# Substitutions in an antibody Fv directed at the RNA helicase DbpA

An arginine on a helix of the ATP-dependent RNA helicase DbpA is the most distinctive residue of the site considered here. In the starting complex, phenylalanine, tryptophan and tyrosine side chains from the light chain of an antibody Fv gather around it.

Target sequence: MGSEPEWHTLGSLQSGNEAPLVPPMVTLQILGGRKEKIRPGDVLGALTGEAGFTREQVGKITVTDQSTYVAVARDIAADAVRKLSAGKVKGKVVKVRALRD

Starting Fv: VH: QVQLVESGGGVVRPGRSLRLSCAASGFTLSKYQMNWVRQAPGKGLEWVAYIRVKGDVKYYRDSVKGRFTISRDDSKNTLYLQMNSLRTEDTAVYYCAREGYSGSSDSSDYFGMHVWGLGTTVTVSS VL: DIVMTQSPLSLSVTPGEPASISCRSSQSLDFAGPLYLVDWYLQKPGHSPQLLIYLTSDRASGVPDRFSGSGSGTEYTLKISRVEAEDVGVYYCMQWLFYPLTFGQGTKLEIK

In silico complex, binder last:
């Protein structure tokens, strides 16, 4: 049990609870989905592997037939678009953009 | 053939140091995240430490933080665990374990500890 | 630290019969649904651990399809549809959502 403080420091982005300074999430659109056989795990692997982001910086992943949406921490969104676009998801080069909301 | 072989275990008194090595063969260590996992006699598995593919991120369980250092020498295809200020509670078989390939490939290649070493025994006793 | 509690701790099964092992986490392991960061490992007698299931339900390469995993929130399950003699060993769940990574205490499976 002794690691409680460390967990709260690292994992707060998903909770968002009572932390008014927690950065909002930004949705990225990946132009590729089930037709390209992309699964949510492929997106998480691309972001947390070579792209170098942490699990706490990644949020909800939604795969549709033609597009995949992933929430990321706002402060990494531009870097995530650049790195995903320069790399591969499920072994494929994909176009990526940040959505405004 | 893909293999991990640990060495450097032994019997030491509390307060002493040991350095474990984990030699990789049949693959290039520099492409994988690595873990150390230990198993005390008659007990279950316990995660010890993690090192990311470039060595830029390291995590430790609290009970070893400040005493143990995970490191990698990719030119020698070898992972290390430096264990200082050893305690009787550190007595265990120590395994190194390879996580999946770090490239942007299929998740089936990326997640999980797919390759485990044979283990090396560390005994800390007075 | 997240505590992973397995049940049963010991299981004796007739060959060909099903087996089920559960793992309960002390906190929800939901990560940005639909991902649940839980693995299952088998340690056969005298051997190192081997990966069976990652991401709660995905089988590792070479793992027979009689092994399946499921779960969400705080409840995770490994099922073996027809137990074979080679399945003997200790099964561990592991969460990797929060550091430190934590294993369950293990479930020993034996053949009757």
């Amino acid at each position: 049990m002794g690691s409680e403080p460390e967990w709260h420091t690292l994992g707060s982005l998903q909770s968002g609870n009572e932390a008014p300074l927690v950065p909002p999430m930004v949705t990225l659109q990946i132009l590729g989905g089930r037709k390209e056989k992309i699964r949510p795990g492929d997106v998480l692997g691309a972001l947390t592997g070579e792209a170098g982001f942490t699990r706490e910086q990644v949020g909800k992943i939604t795969v549709t037939d033609q597009s995949t949406y992933v929430a990321v921490a706002r402060d990494i969104a531009a870097d995530a678009v650049r790195k995903l676009s320069a790399g591969k998801v499920k072994g494929k080069v994909v176009k990526v953009r940040a959505l405004r909301d | 053939q893909v293999q991990l072989v640990e060495s450097g275990g032994g019997v030491v008194r509390p307060g002493r140091s040991l350095r474990l090595s984990c030699a990789a063969s049949g693959f290039t260590l520099s492409k994988y995240q690595m873990n150390w996992v230990r198993q005390a006699p008659g007990k279950g598995l316990e995660w010890v430490a993690y090192i990311r593919v470039k060595g830029d991120v390291k995590y430790y369980r609290d009970s070893v933080k400040g005493r143990f250092t995970i490191s990698r020498d990719d030119s020698k295809n070898t992972l290390y665990l430096q264990m200082n200020s050893l305690r009787t509670e550190d007595t265990a078989v120590y395994y190194c374990a390879r996580e999946g390939y770090s490239g942007s490939s299929d998740s089936s290649d990326y997640f999980g500890m797919h390759v485990w070493g044979l283990g090396t025994t560390v005994t800390v006793s007075s | 630290d997240i505590v992973m509690t397995q049940s049963p701790l010991s299981l004796s099964v007739t060959p060909g019969e099903p087996a089920s092992i559960s793992c309960r986490s002390s906190q929800s392991l939901d990560f940005a649904g639909p991902l649940y960061l839980v693995d299952w490992y088998l340690q056969k007698p005298g051997h190192s651990p081997q990966l069976l299931i990652y991401l709660t339900s995905d089988r590792a390469s070479g793992v027979p399809d009689r092994f399946s995993g499921s779960g969400s929130g705080t409840e995770y399950t490994l099922k073996i549809s027809r137990v074979e003699a080679e399945d003997v060993g200790v099964y561990y769940c592991m969460q990797w959502l929060f550091y430190p990574l934590t294993f369950g205490q293990g479930t020993k499976l034996e053949i009757k």

Residues are numbered sequentially along each chain, not by an antibody convention. All structures are computed, and changes in binding reflect a model's assessment of each interface rather than measurement.

Besides surrounding that arginine, target Arg55, the light chain covers target Pro40, Gly41 and Leu44. Heavy-chain CDR-H3 lies across target Gly41 and Gly45, where the absence of side chains leaves a helix open to close approach. Each mutant is made from, and compared with, the parent sequence, meaning the best design so far.

## Light-chain F31I + L55F

Light-chain Phe31 rests against target Leu44, Arg55 and Val58, while light-chain Leu55 grazes target Gly41. According to the prediction, the F31I + L55F mutant binds about as well as the parent sequence, which is retained.

Ile31 only brushes target Gly59 and Lys60, but Phe55 settles on target Gly41, and heavy-chain Glu99 forms a salt bridge with target Arg55. Gains and losses may cancel.

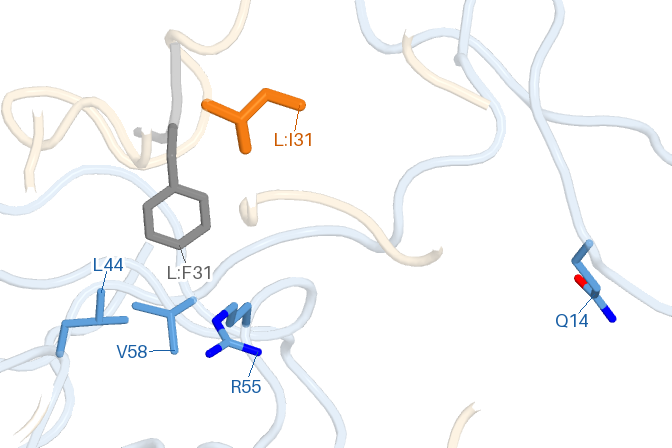
Light-chain F31I is shown with the old side chain gray, the new one orange, and target Leu44, Arg55 and Val58 blue. Only one of the repeated predictions is pictured each time, with dashes for its possible hydrogen bonds; the discussion ignores those that don't recur across predictions.

## Light-chain P34R + F98P

Pro34 in CDR-L1 sits against target Pro40, and Phe98 in CDR-L3 lightly touches target Arg55. With P34R + F98P, the Fv is predicted to be a looser binder than the parent sequence.

The mutant cannot be placed reliably, so its contacts are unknown. An added positive charge may suit this basic surface poorly, or proline may distort CDR-L3.

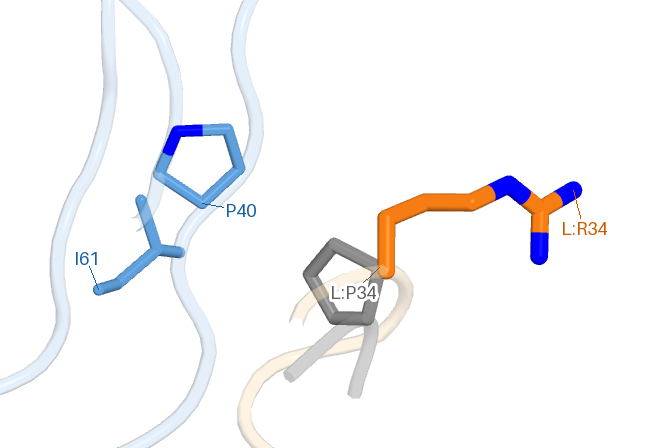
Light-chain P34R is shown with target Pro40 and Ile61.

## Heavy-chain S108T + light-chain D58A

Heavy-chain Ser108 skims target Arg39, with which light-chain Asp58 forms a salt bridge. The modelled grip of the S108T + D58A mutant loosens.

No dependable arrangement emerges. Removing the charged partner of Arg39 is the likelier cause, although neither substitution is tested alone.

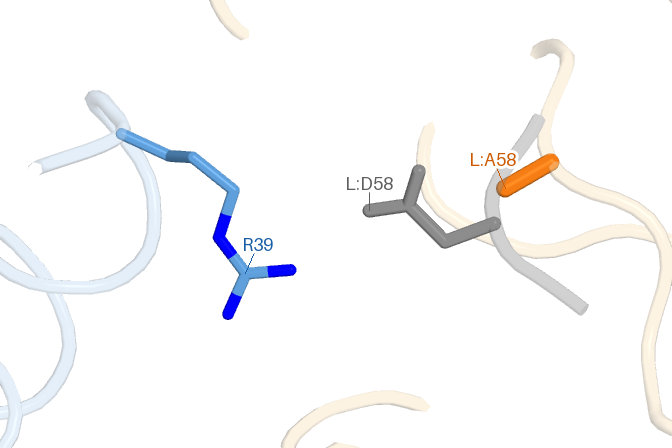
Light-chain D58A is shown with target Arg39.

## Light-chain P34E

Glutamate replaces the CDR-L1 proline that lies against target Pro40. Introduced into this Fv, P34E is a predicted improvement for binding, and the mutant becomes the parent sequence.

Glu34 still meets Pro40, but the Fv shifts. Light-chain Ala32 gains a backbone-to-backbone hydrogen bond with target Ile61, while light-chain Tyr99 eases off target Arg55. Releasing the proline's constraint may let the loop pair with the target strand, and a negative charge may suit the basic surroundings.

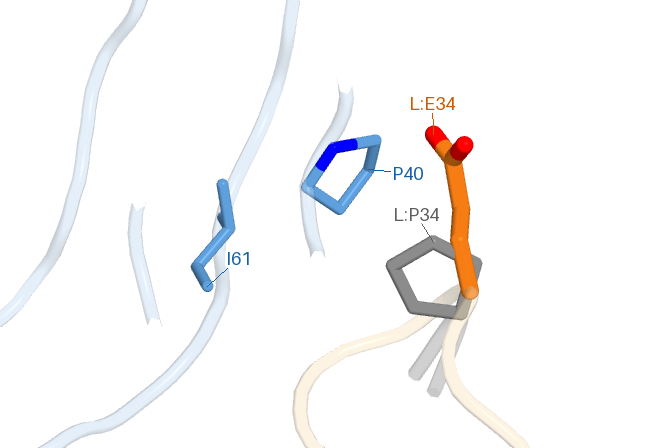
Light-chain P34E is shown with target Pro40 and Ile61.

## Heavy-chain K58M + light-chain A32Q

Heavy-chain Lys58 has no lasting target contact, whereas light-chain Ala32 fits against target Lys60 and Ile61 and makes the backbone bond just described. The computed interface after K58M + A32Q is plausibly less stable.

Gln32 lies against target Gly59 and Lys60 without that bond, and Met58 remains unengaged. The Fv moves, drawing heavy-chain Tyr110 off target Gly45. Glutamine may be too large for close backbone pairing.

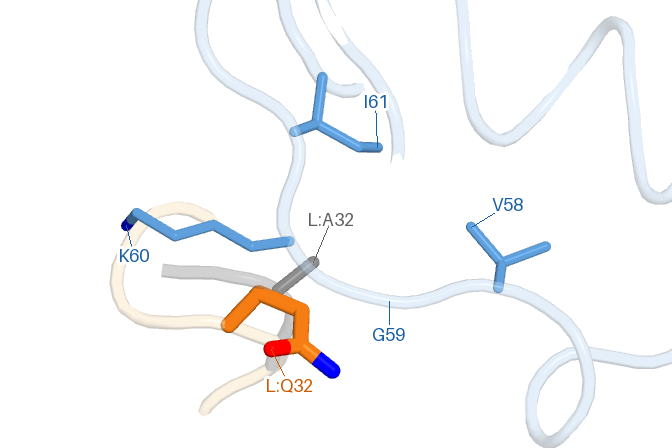
Light-chain A32Q is shown with target Val58, Gly59, Lys60 and Ile61.

## Heavy-chain R52S

Arg52 in CDR-H2 donates a hydrogen bond to the backbone of target Gly52. One would expect the R52S mutant to bind much more weakly than the parent sequence.

Ser52 scarcely reaches target Thr54. In the shifted complex, heavy-chain Lys54 pairs with target Asp79 but also approaches the like charge of target Lys83. Serine is probably too short to replace arginine as an anchor.

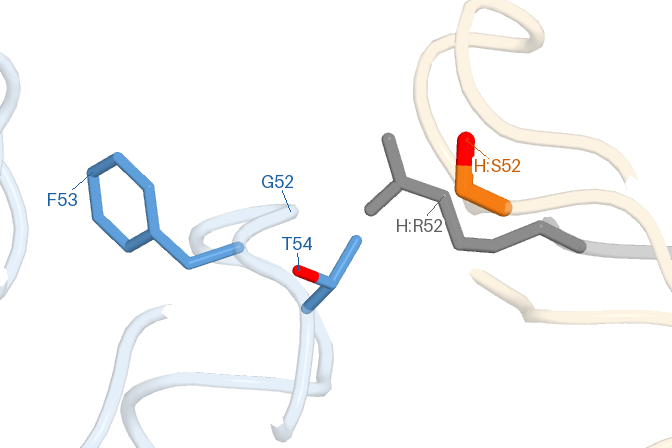
Heavy-chain R52S is shown with target Gly52, Phe53 and Thr54.

## Heavy-chain Y110R + light-chain L35T + Y99E

Heavy-chain Tyr110 covers target Gly45. Light-chain Leu35 contacts target Pro40, Gly41 and Leu44, and light-chain Tyr99 grazes target Arg55. According to the prediction, the Y110R + L35T + Y99E mutant binds far worse than the parent sequence.

Its position on the target is uncertain. Exchanging a ring and a leucine for more polar side chains probably spoils the packing over the helix.

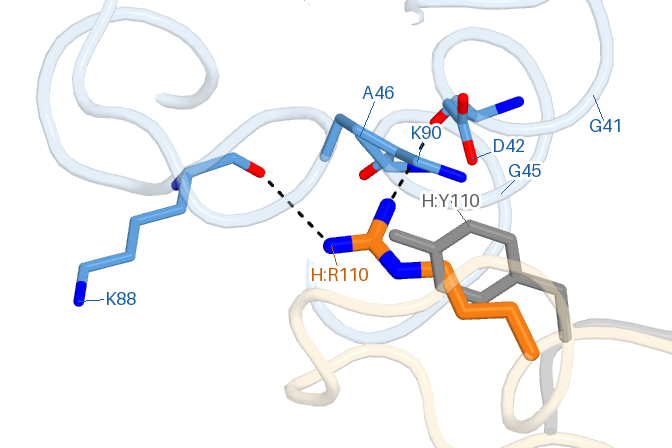
Heavy-chain Y110R is shown with target Gly41, Asp42, Gly45, Ala46, Lys88 and Lys90.

## Heavy-chain S107D + light-chain L35Q + F98P

Heavy-chain Ser107 hydrogen-bonds to target Arg39, light-chain Leu35 covers the patch around target Leu44, and light-chain Phe98 now has no persistent contact. The S107D + L35Q + F98P mutant is predicted to be a much looser binder than the parent sequence.

No trustworthy complex is available to explain this. Lost hydrophobic packing, an aspartate near target Asp42 and a proline in CDR-L3 could each contribute.

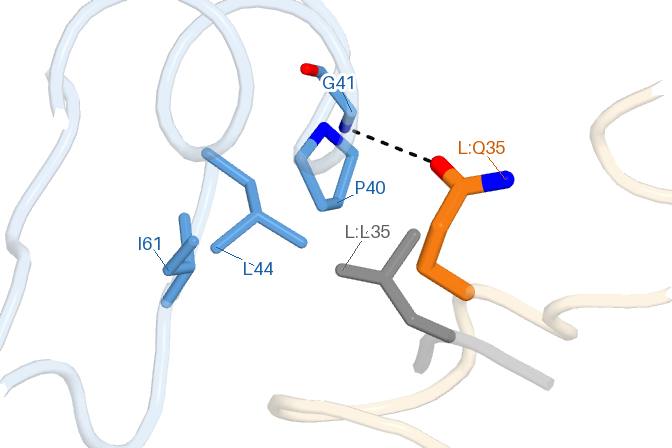
Light-chain L35Q is shown with target Pro40, Gly41, Leu44 and Ile61.

## Heavy-chain R52N + V53P

In CDR-H2, Arg52 bonds to the backbone of target Gly52, while neighbouring Val53 has no regular partner. The predicted grip of the R52N + V53P mutant loosens.

Neither new residue holds the target, and the Fv shifts so that heavy-chain Ser107 and Ser108 meet target Gly45 and Gly41, respectively. The loss is milder than with R52S, but again suggests that the arginine's reach matters.

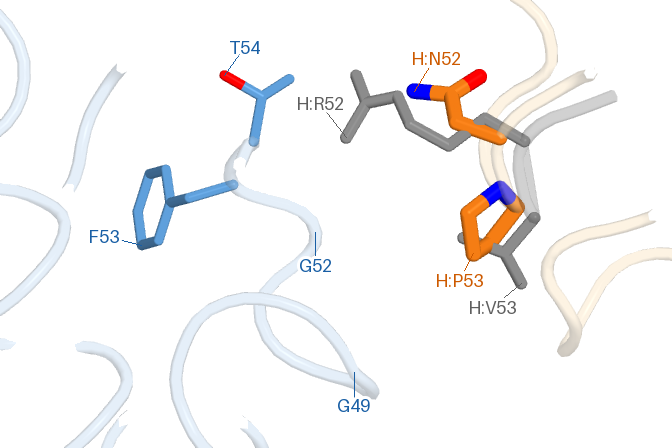
Heavy-chain R52N + V53P is shown with target Gly49, Gly52, Phe53 and Thr54.

## Heavy-chain R52S + light-chain F31T + W96D

Heavy-chain Arg52 holds target Gly52, while light-chain Phe31 and Trp96 both press against target Arg55. Introduced together, R52S + F31T + W96D are a large setback for predicted binding.

The model settles on no convincing complex. R52S is very damaging by itself, so any further cost of removing the aromatic side chains cannot be separated out.

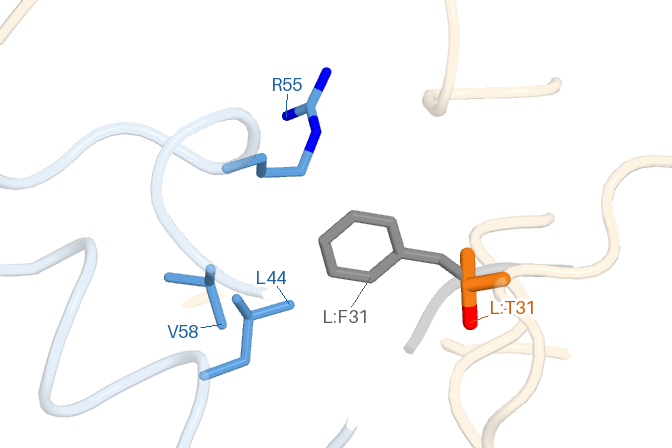
Light-chain F31T, laid onto the parent's pose, is shown with target Leu44, Arg55 and Val58.

## Heavy-chain S105W + light-chain F31I

Ser105 in CDR-H3 brushes target Lys90 and Gly91, and light-chain Phe31 contacts target Leu44, Arg55 and Val58. The modelled interface after S105W + F31I is plausibly far less stable.

The new contacts are unresolved. The earlier tolerance of F31I casts suspicion on the bulky tryptophan, but that mutant also carries L55F and has a different parent.

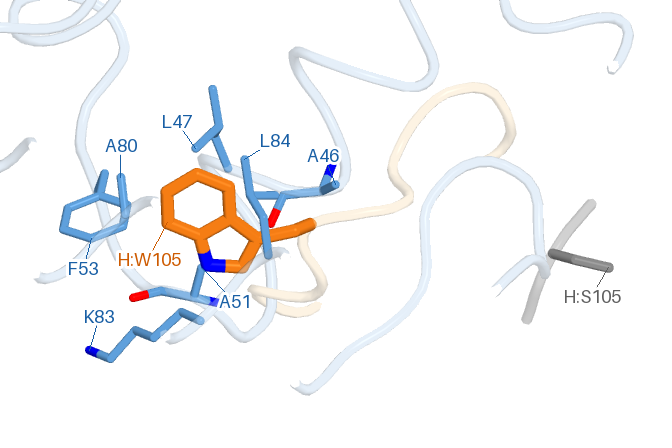
Heavy-chain S105W, laid onto the parent's pose, is shown with target Ala46, Leu47, Phe53, Lys83 and Leu84.

## Heavy-chain S105R + light-chain F31E

Charged residues now replace the same serine beside target Lys90 and the same phenylalanine against target Leu44, Arg55 and Val58. One would expect the S105R + F31E mutant to bind far more weakly than the parent sequence.

Without a reliable structure, the reasons are tentative. Arginine may repel Lys90, and glutamate is a poor cover for leucine and valine.

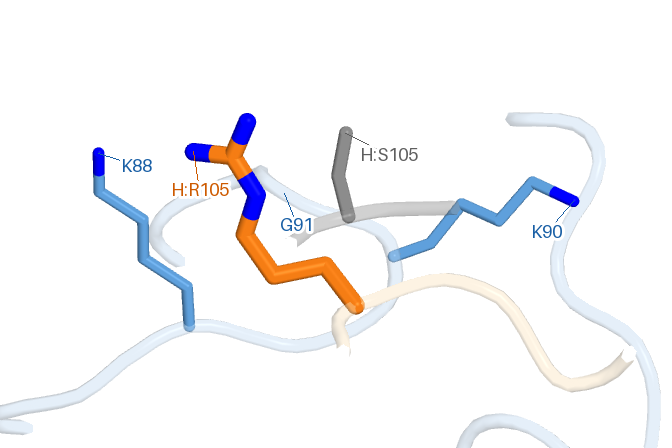
Heavy-chain S105R is shown with target Lys88, Lys90 and Gly91.

## Heavy-chain G103L

Gly103 in CDR-H3 makes glancing contact with target Glu50. According to the prediction, the G103L mutant binds worse than the parent sequence.

Leu103 leans on Glu50, the Fv shifts, and light-chain Tyr99 returns to target Arg55. These added contacts do not explain the loss. The loop may need glycine's flexibility.

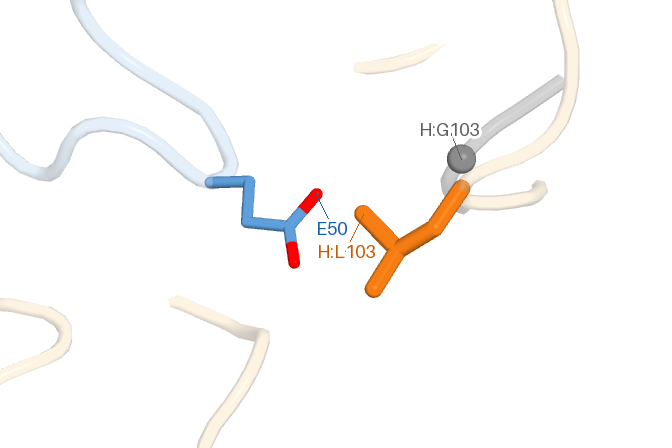
Heavy-chain G103L is shown with target Glu50.

## Heavy-chain Q33S + Y59L + F111E

Gln33 and Tyr59 just reach target Thr48 and Glu56, respectively, while Phe111 lies over target Gly41, Leu44 and Gly45. The Q33S + Y59L + F111E mutant is computed to be a much looser binder than the parent sequence.

It has no well-defined placement. Exchanging a ring for a carboxylate on a nonpolar helix face is the likeliest cause, though the other substitutions may contribute.

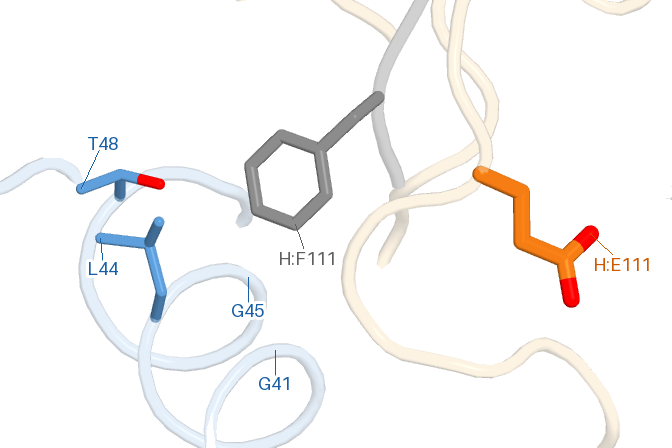
Heavy-chain F111E is shown with target Gly41, Leu44, Gly45 and Thr48.

## Light-chain E34W

Tryptophan replaces the CDR-L1 glutamate resting on target Pro40. The predicted grip of the E34W mutant loosens sharply.

Its contacts cannot be assigned with confidence. Since both proline and glutamate are accommodated here, the large indole may crowd the loop against the target.

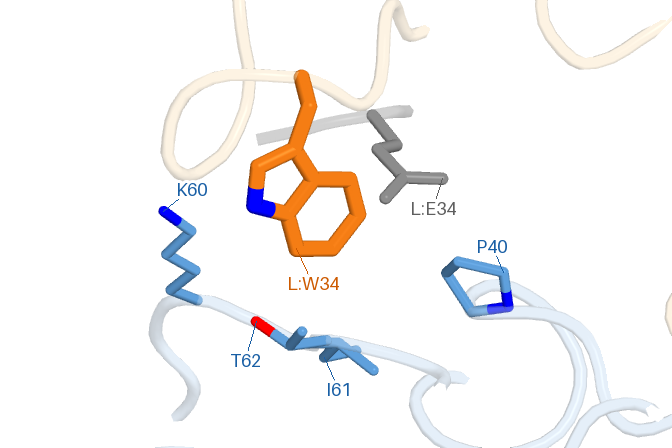
Light-chain E34W is shown with target Pro40, Lys60, Ile61 and Thr62.

## Heavy-chain S104G + light-chain F98D

Neither Ser104 in CDR-H3 nor Phe98 in CDR-L3 contacts the target consistently in the parent sequence. Introduced together, S104G + F98D are an improvement for predicted binding, and both are carried forward.

Gly104 stays free of the target, and Asp98 only grazes target Arg55. Nearby, heavy-chain Ser105 pairs its backbone with that of target Gly91, heavy-chain Asp106 meets target Lys90, and the backbone of light-chain Leu97 bonds to Arg55. Glycine may help CDR-H3 settle, and aspartate may complement the arginine's charge, but neither effect is isolated.

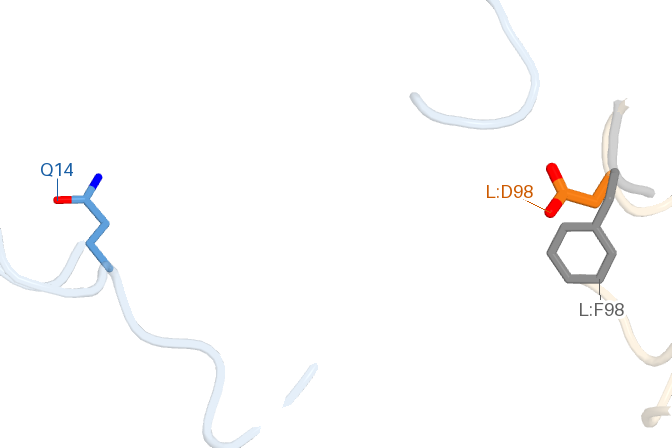
Light-chain F98D is shown with target Gln14.

## Heavy-chain V53I

Val53 in CDR-H2 has no stable contact, and isoleucine extends it by one carbon. The computed interface after V53I is plausibly about as stable as before, so the parent sequence stands.

Ile53 reaches target Glu50, but this peripheral contact apparently adds little.

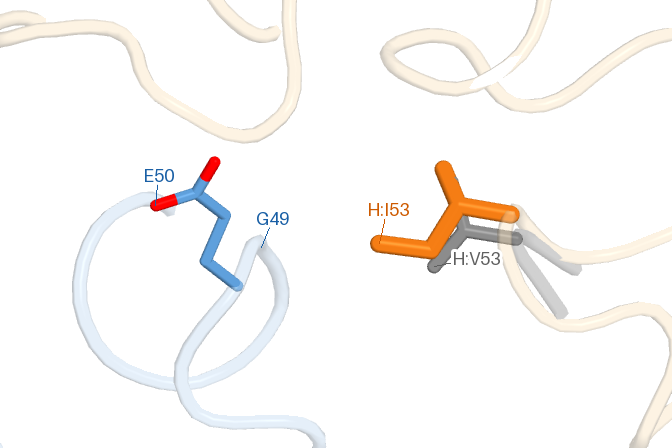
Heavy-chain V53I is shown with target Gly49 and Glu50.

## Heavy-chain Q33H + V53I + H114N

Gln33 in CDR-H1 skims target Thr48, while Val53 and the CDR-H3 residue His114 lack steady partners. One would expect the Q33H + V53I + H114N mutant to bind more tightly than the parent sequence, which it replaces.

His33 hydrogen-bonds to the backbone of Thr48. Ile53 rests on target Glu50, which also gains a salt bridge from heavy-chain Lys31, and Asn114 remains unengaged. Because V53I alone is neutral, the gain presumably needs one or both of the other substitutions. The histidine's hydrogen bond is a plausible contributor.

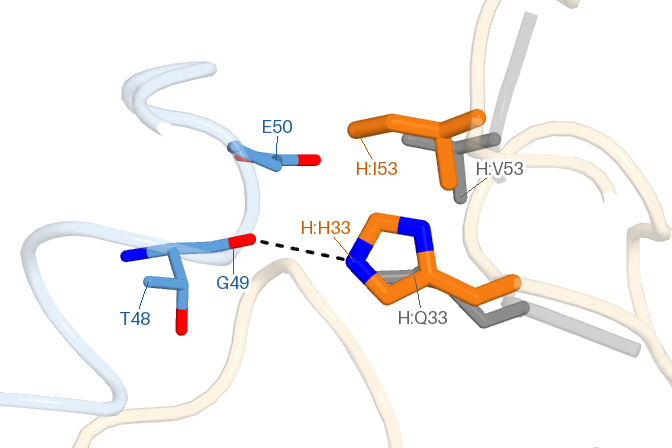
Heavy-chain Q33H + V53I is shown with target Thr48, Gly49 and Glu50.

## The resulting Fv and what DbpA favors

The best design carries heavy-chain Q33H + V53I + S104G + H114N and light-chain P34E + F98D. Its interface is modelled with confidence, and it is predicted to bind far better than the starting Fv.

Final Fv: VH: QVQLVESGGGVVRPGRSLRLSCAASGFTLSKYHMNWVRQAPGKGLEWVAYIRIKGDVKYYRDSVKGRFTISRDDSKNTLYLQMNSLRTEDTAVYYCAREGYSGGSDSSDYFGMNVWGLGTTVTVSS VL: DIVMTQSPLSLSVTPGEPASISCRSSQSLDFAGELYLVDWYLQKPGHSPQLLIYLTSDRASGVPDRFSGSGSGTEYTLKISRVEAEDVGVYYCMQWLDYPLTFGQGTKLEIK

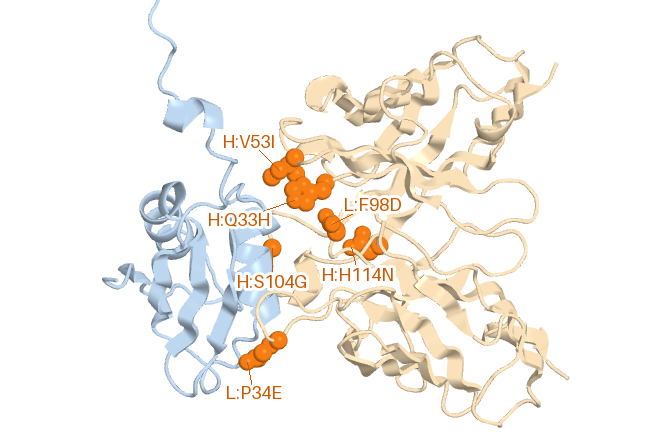
The final complex shows the target in pale blue and the Fv in pale orange, with side chains that differ from the start as orange spheres.

The predictions favor an aromatic and hydrophobic core. Heavy-chain Tyr110 and Phe111 and light-chain Leu35 cover the target helix from Pro40 to Gly45, while light-chain Phe31 and Trp96 flank target Arg55. Their individual importance is inferred from contacts and combined substitutions.

Around this core, the predictions favor hydrogen bonds to the target backbone, made by a long arginine at heavy-chain 52, histidine at heavy-chain 33, and small residues at heavy-chain 105 and 107 and light-chain 32. Charges are best matched, as in light-chain Asp58 with target Arg39 and heavy-chain Lys31 with target Glu50. Glutamate is preferred at light-chain 34 and glycine at heavy-chain 103, while heavy-chain Gly104 and light-chain Asp98 are favored as a pair.

The models advise against shortening heavy-chain Arg52, placing polar or charged side chains in the core, and adding bulk at light-chain 32 or heavy-chain 103 and 105. They also disfavor a large aromatic residue at light-chain 34.